Engineer: The target is a dehydratase from Pseudomonadota, or possibly one domain of it: MQFVIDPAHPCLPGHFPGHPIVPGVVLLDRVVEAIEADAGPLHGVRLPQVKFLQPLHPGEVARIELDGAAPRWRFRVMRDDVLLASGDVVAGGAP

The starting design is a nanobody, numbered sequentially along its chain: QVQLQESGGGLVQPGGSLRLSCAASGSISSILLMGWYRQAPGKQREQVATIIDDGSTYYADSVKGRFTISRDNAKNTVYLQMNSLKPEDTAVYYCNAFYRDGDDQLQKSWGQGTQVTVSS

Here is the predicted structure of the unmutated complex.
Amino acid sequence: MQFVIDPAHPCLPGHFPGHPIVPGVVLLDRVVEAIEADAGPLHGVRLPQVKFLQPLHPGEVARIELDGAAPRWRFRVMRDDVLLASGDVVAGGAP
Amino acid sequence: QVQLQESGGGLVQPGGSLRLSCAASGSISSILLMGWYRQAPGKQREQVATIIDDGSTYYADSVKGRFTISRDNAKNTVYLQMNSLKPEDTAVYYCNAFYRDGDDQLQKSWGQGTQVTVSS
């Protein structure tokens, strides 16, 4: 799945003048959305071991790569060949 | 063990208004994002409105200017004020949250949904 965060998106505060950064939780929300598009609705997930390695700027194309299947996926968020974020998504009820 | 409970759905005529509420309860250390998705019959679920912990909001183009998301941090509650409702807004509306629970584990949860029907 690919996505772009619109530079005019209201959840992009300009904390870096001239170089706004997409908040990490927005990236994770897109990851969970990509899983549900393929695997169907989830009632709750945990995300252990999330790492944010490089920033995503608005207007850049990001790609979500998923491995695994219910109840456990691994994800990588990529810009071209650059790893931006990675982690696991684990489906299930409350722990 | 966090639960999200939606309320405020119902039947309304076109042009009318509804206010949805969603309360998060359970062992929560912080809430990073809350928002609303909707799913109409025969369609894929779509994002409607989102508010993150710095107060920034996002709206789908189809609801901009008509819907307003807000949050009461003291109550762990998010609201969706829906004005100028159209038949196209008919859907089940699901609350969702990204949060860290009492063990600092990052999670995302959904509520069971509340029906909104806009019909003359």

How does it sit?

Analyst: Every structure and binding effect here is a computer prediction, not a measurement. The nanobody lies across a target helix and the neighboring loops. Its CDR1 residues L32 and L33 rest on the target's V25, while CDR2 reaches H9, C11 and P23. In CDR3, F98 nestles among the target's V25, L28, D29 and L47, and the backbone at binder positions 106 and 108 hydrogen-bonds to that of L47 and V45. From the framework, Y37 hydrogen-bonds to the target's D29, R45 forms a salt bridge with E36, and W110 lies against V32, E36, L42 and H43.

Engineer: The first variant combines S30G, I52V and K108L. Binder S30 has no lasting contact, and I52 touches the target's P23. K108 has a salt bridge to D29, a contact with V32 and its backbone bond to V45. What happens?

Analyst: Computed binding drops sharply, and the nanobody can't be placed with confidence. Leucine may be a poor partner for the acidic D29, but with three simultaneous mutations, none can take the blame alone.

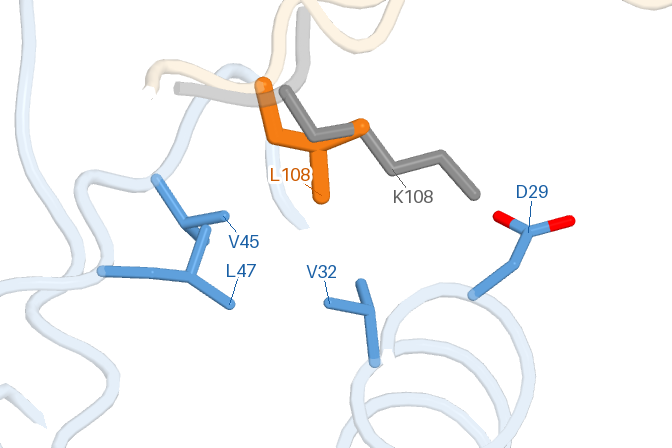
K108L near target D29, V32, V45 and L47, with the variant laid onto the earlier pose, the old side chain gray, the new one orange and target residues blue. In every panel, a dashed line is a polar contact in that particular model; only those that persist from model to model count as bonds in the text.

Engineer: What about L32Y, where the CDR1 leucine leans on the target's V25?

Analyst: That variant is expected to be a much weaker binder, and it has no reliable pose. A rigid ring with a polar tip probably fits this small hydrophobic contact less well than leucine.

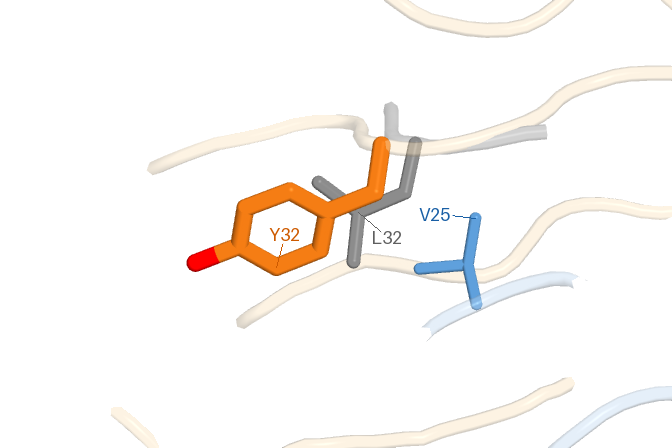
L32Y beside target V25.

Engineer: Now I52V, T57L and G102L together. In CDR2, I52 meets the target's P23 and T57 only grazes P10 and C11. G102, in CDR3, makes no steady contact.

Analyst: This set is predicted to strengthen binding and becomes the best design so far, so all three mutations carry forward. V52 still meets P23, and L102 stays off the target. L57 rests on C11 and forms a backbone hydrogen bond with H9. Binder Y58 gains the target's I5, though binder D61 comes near the like-charged D6. A closer fit of CDR2 against the target's N-terminal loop is plausible, but no mutation's share is isolated.

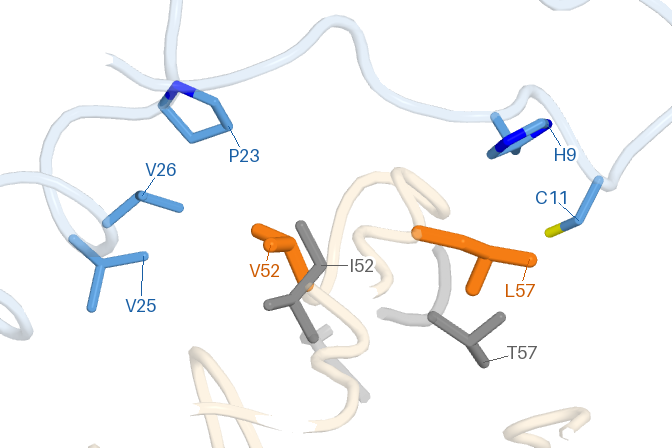
I52V and T57L with target H9, C11, P23, V25 and V26.

Engineer: How does L57W fare, replacing the leucine we just placed against the target's H9 and C11?

Analyst: It is predicted to destabilize the complex badly. Tryptophan lies against P10 and P13 instead, the backbone bond to H9 disappears, and binder Y58 loses I5. Binder D54 gains a hydrogen bond to the target's H15 and F98 gains V32, evidently without compensating. The large ring seems to push CDR2 out of position.

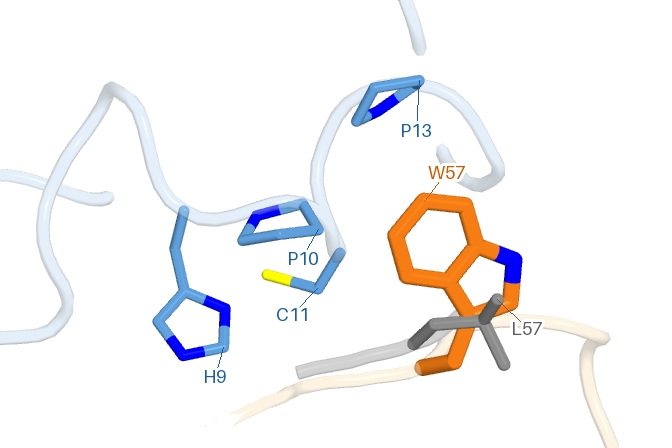
L57W with target H9, P10, C11 and P13.

Engineer: And L33W? In the best design so far, that CDR1 leucine covers the target's V25 and V26.

Analyst: Computed binding falls steeply, and no trustworthy pose emerges. There is probably too little room for tryptophan against the helix.

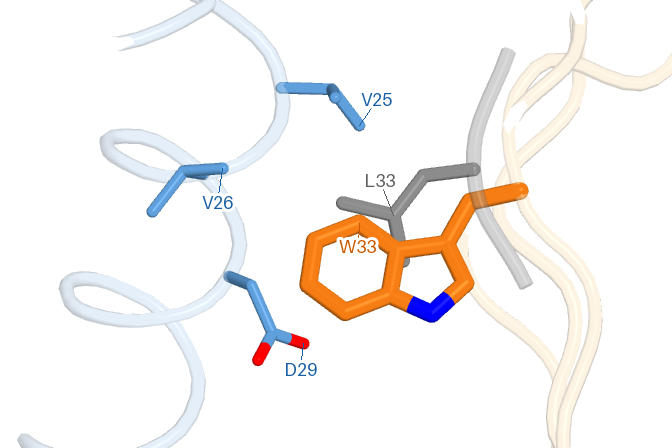
L33W beside target V25, V26 and D29.

Engineer: Take K108F on its own. The lysine still pairs with the target's D29, touches V32 and bonds to the backbone of V45.

Analyst: This is predicted to weaken binding greatly. The pose shifts, putting F108 against C11, V25, V26 and D29, away from V45. The salt bridge from binder R45 to the target's E36 goes too. Phenylalanine apparently finds a different hydrophobic patch at the cost of the original CDR3 pairing.

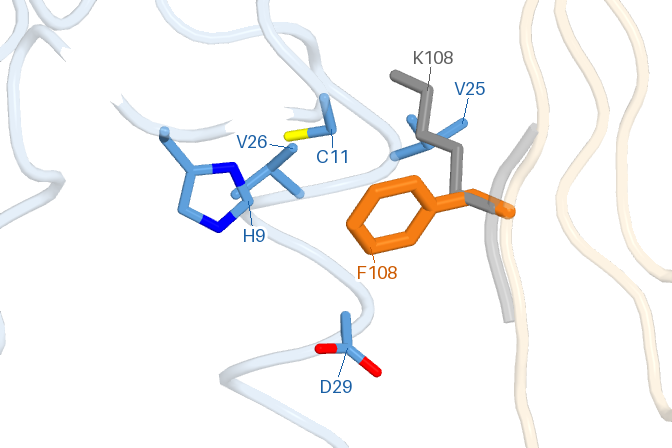
K108F with target H9, C11, V25, V26 and D29, the old binder laid onto the new pose.

Engineer: Next door is Q107F. That CDR3 glutamine lies along the target's R46.

Analyst: Computed binding goes up, and F107 joins the best design so far. Its partner is still R46, so the likely gain is in the quality of the contact. An aromatic face can cover arginine's aliphatic stem or make a cation–pi interaction with its charged end.

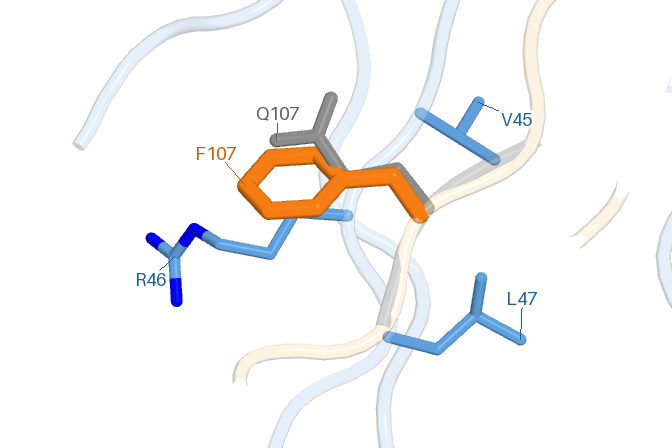
Q107F with target V45, R46 and L47.

Engineer: What does K108H do? Here the lysine touches the target's V32 and V45, besides its D29 salt bridge and V45 backbone bond.

Analyst: The variant is expected to be a stronger binder, so H108 is kept. Histidine holds on to V45 through both the backbone bond and close contact, but gives up D29 and V32. Binder L33 now reaches D29, while Y37 loses the target's E33 and R45 loses its bridge to E36. These contacts don't readily explain the gain, although a compact polar ring may suit the spot. Neither salt bridge appears essential.

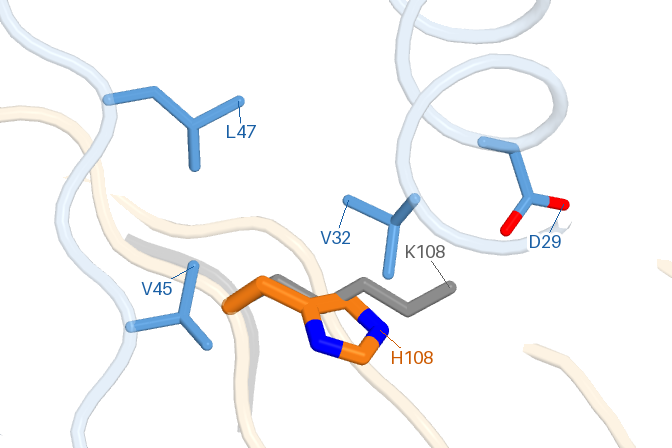
K108H with target D29, V32, V45 and L47.

Engineer: Suppose F107, against the target's R46, is changed with F107R.

Analyst: That is predicted to destabilize the complex severely, leaving its arrangement uncertain. The mutation removes the aromatic face and would put one positive charge beside another, so repulsion is a reasonable guess.

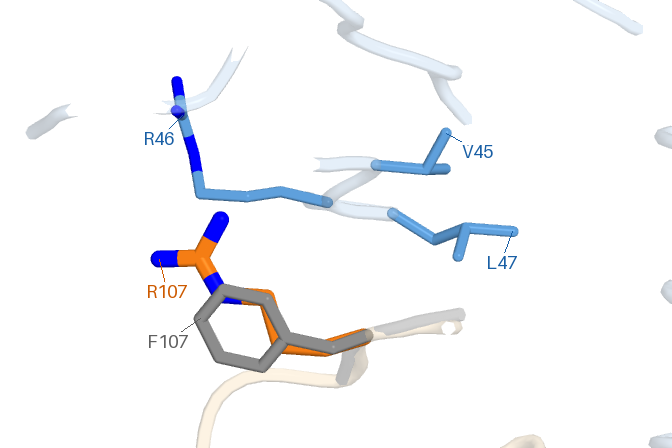
F107R near target V45, R46 and L47, with the variant laid onto the earlier pose.

Engineer: And H108V? The histidine rests on the target's V45 and bonds to its backbone.

Analyst: Computed binding goes down a long way. Valine keeps both interactions, and the binder's Y37 and R45 even recover E33 and E36. However, binder L57 loses its backbone bond to H9, and W110 its hydrogen bond to E36. The local contacts don't account for this. Every variant with a purely hydrophobic residue at 108 has fared poorly, which suggests that some polarity helps seat the nanobody.

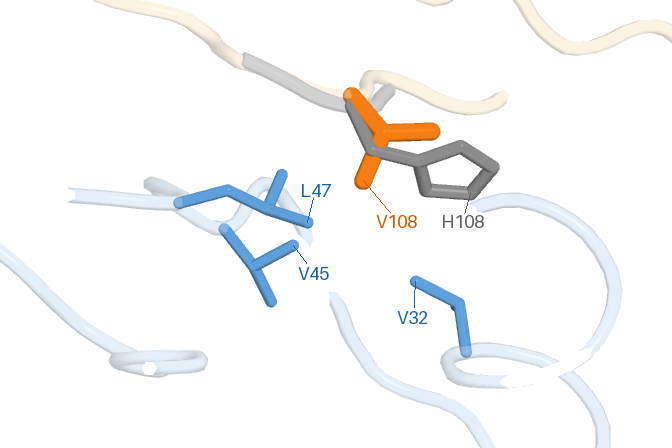
H108V with target V32, V45 and L47.

Engineer: Back in CDR2, T50 just brushes the target's D29. What comes of T50D?

Analyst: A far weaker binder is expected. The new carboxylate sits close to that of D29, and the two probably repel. Binder L33 loses D29, while Y37 gains a contact with it and Y58 gains P23.

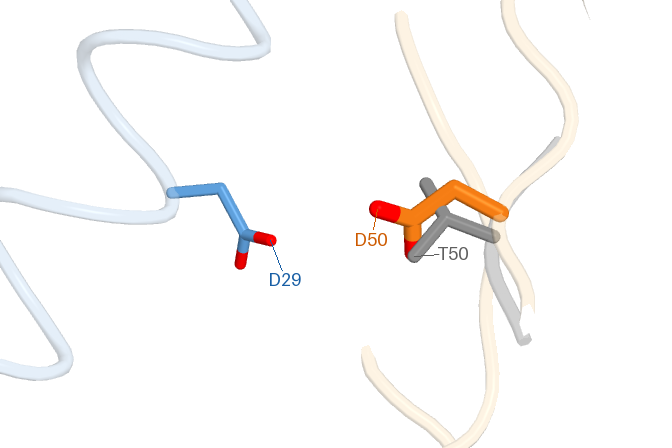
T50D beside target D29.

Engineer: How about V52A, shortening the binder valine that meets the target's P23?

Analyst: It is predicted to weaken binding substantially. Alanine still touches P23, but binder L57 loses its backbone bond to H9. Binder D61 also moves away from the like-charged D6, which doesn't rescue the variant. Valine's bulk may help hold CDR2 in place.

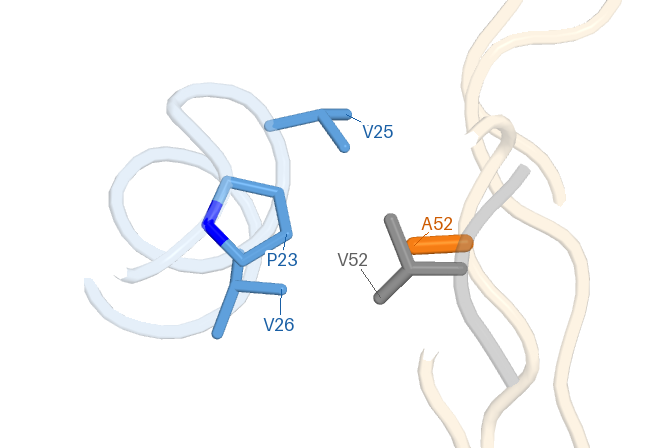
V52A with target P23, V25 and V26.

Engineer: And V52F, putting a ring at that same P23 contact?

Analyst: Computed binding plunges, and there is no dependable pose to inspect. Phenylalanine is likely too large for the space.

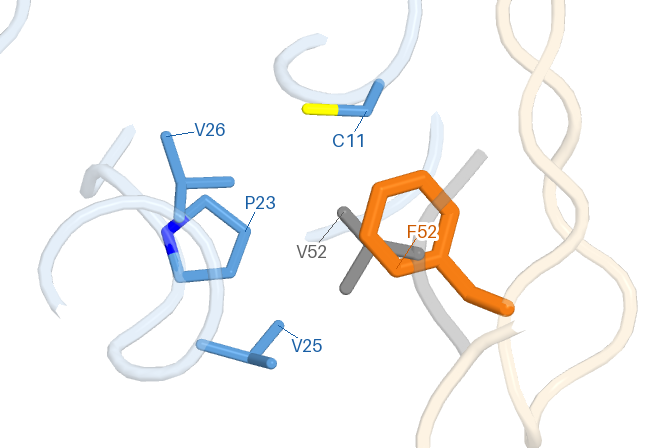
V52F with target C11, P23, V25 and V26.

Engineer: In CDR3, L106 lies against the target's L47 and hydrogen-bonds to its backbone. What does L106S do?

Analyst: The mutation is predicted to destabilize the complex greatly, and the nanobody's position becomes unclear. Serine could in principle make the same backbone bond, so the loss suggests that hydrophobic contact with L47 supports the pairing.

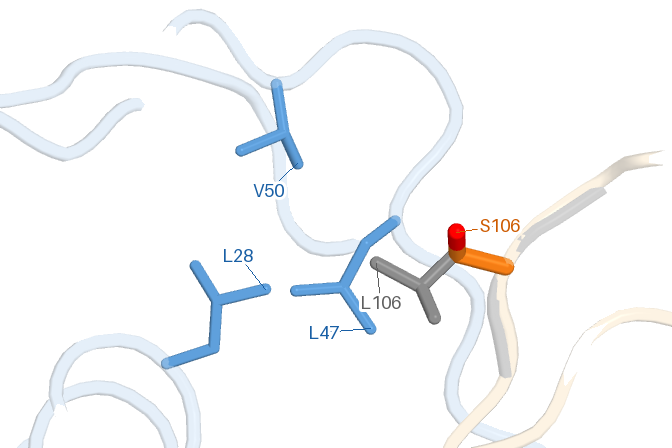
L106S with target L28, L47 and V50.

Engineer: What about V52L, another aliphatic side chain in place of the valine at the target's P23?

Analyst: That variant is expected to be a much weaker binder. Leucine keeps P23 and extends to V25 and V26, but binder L32 loses V25, L33 loses V26 and Y58 loses I5. Binder Y37 and H108 do gain contacts with D29 and V32, respectively. Leucine seems to take space that CDR1 was using. Valine and the original isoleucine both branch at the beta carbon, and that shape may be what fits.

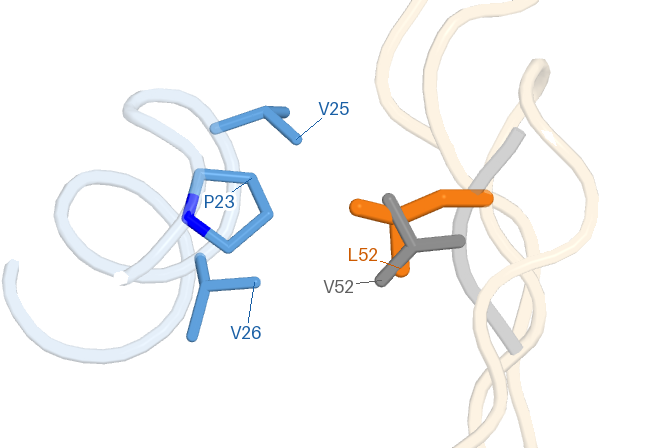
V52L with target P23, V25 and V26.

Engineer: Binder D54, in CDR2, only skims the target's P23. How does D54Q turn out?

Analyst: Computed binding goes down. Glutamine makes no lasting target contact. Binder L57 still hydrogen-bonds to H9, though no longer backbone to backbone, and Y58 loses the target's A8. The longer side chain may unsettle the CDR2 turn.

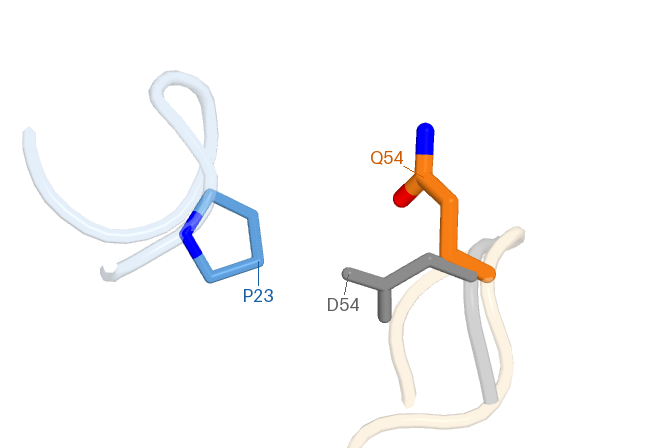
D54Q near target P23.

Engineer: Consider D54N, F98M and L106I together. D54 skims the target's P23, F98 contacts V25, L28, D29, V32 and L47, and L106 pairs with L47.

Analyst: The combination is predicted to weaken binding heavily. N54 stays at the fringe of P23, and I106 keeps its contact and backbone bond with L47, but M98 reaches only L28. Binder Y37 picks up D29 and E33, and R45 bridges to E36 again. I suspect the loss of phenylalanine's broad contact, although this variant can't separate the mutations.

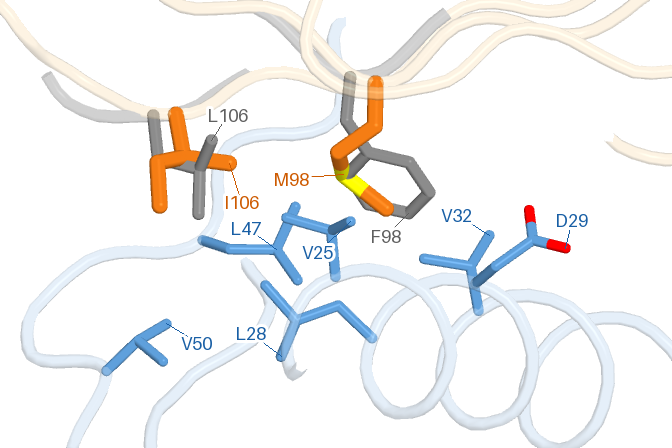
F98M and L106I with target V25, L28, D29, V32, L47 and V50.

Engineer: And D54N alone, from the same aspartate at the edge of the target's P23?

Analyst: Computed binding is essentially unchanged, and D54 stays. Asparagine grazes P23 just as aspartate does. Given the glutamine result, length seems to matter more than charge here. It also suggests that the previous loss comes from F98M, L106I or both.

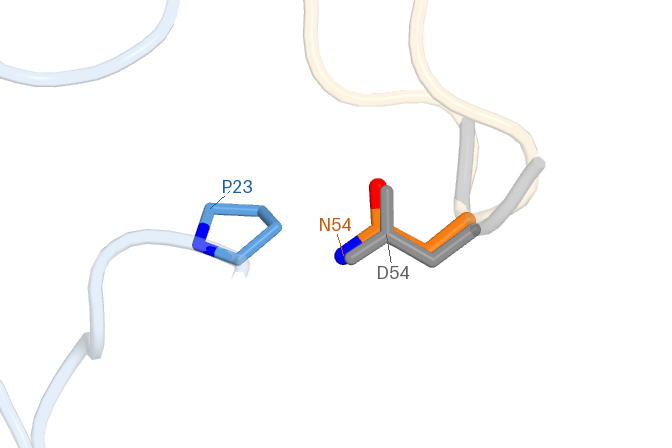
D54N near target P23.

Engineer: Which design is best overall?

Analyst: The one carrying I52V, T57L, G102L, Q107F and K108H. It is expected to be a much stronger binder than the start, and its interface is predicted with confidence: QVQLQESGGGLVQPGGSLRLSCAASGSISSILLMGWYRQAPGKQREQVATIVDDGSLYYADSVKGRFTISRDNAKNTVYLQMNSLKPEDTAVYYCNAFYRDLDDQLFHSWGQGTQVTVSS

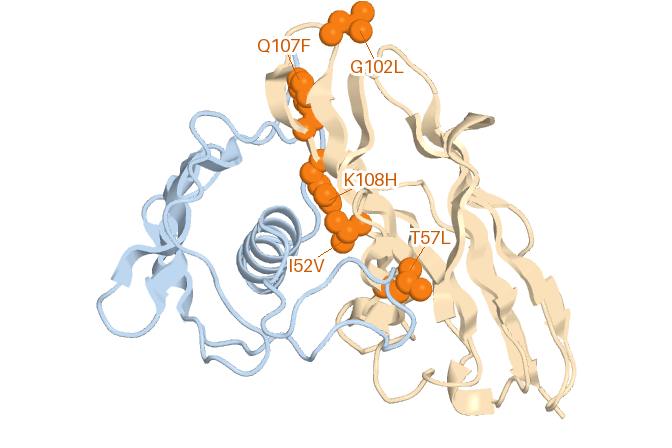
The whole final complex, with the target pale blue, the binder pale orange and side chains that differ from the start as orange spheres.

Engineer: So what does this target want from a binder?

Analyst: The predictions favor a closely fitted hydrophobic center over the target's helix, with leucines at binder positions 32 and 33 on V25 and F98 spanning the helix and L47. On one side, CDR3 pairs with the target's backbone at V45 and L47. It does best with leucine at 106, an aromatic ring at 107 against R46, and polar histidine at 108. On the other side, the favored CDR2 has valine at 52 on P23, a short aspartate or asparagine at 54, L57 bonded to the backbone of H9, and Y58 against I5, A8 and V26. Binder Y37 and N96 supply hydrogen bonds to D29, and W110 supplies one to E36.

The predictions argue against large rings at binder positions 32, 33, 52 and 57, alanine or leucine at 52, serine at 106, and purely hydrophobic side chains at 108. They also disfavor an acid facing the target's D29 or a positive charge facing R46. A new contact or salt bridge seems worth little here if it costs the central fit or the backbone bonds on either side.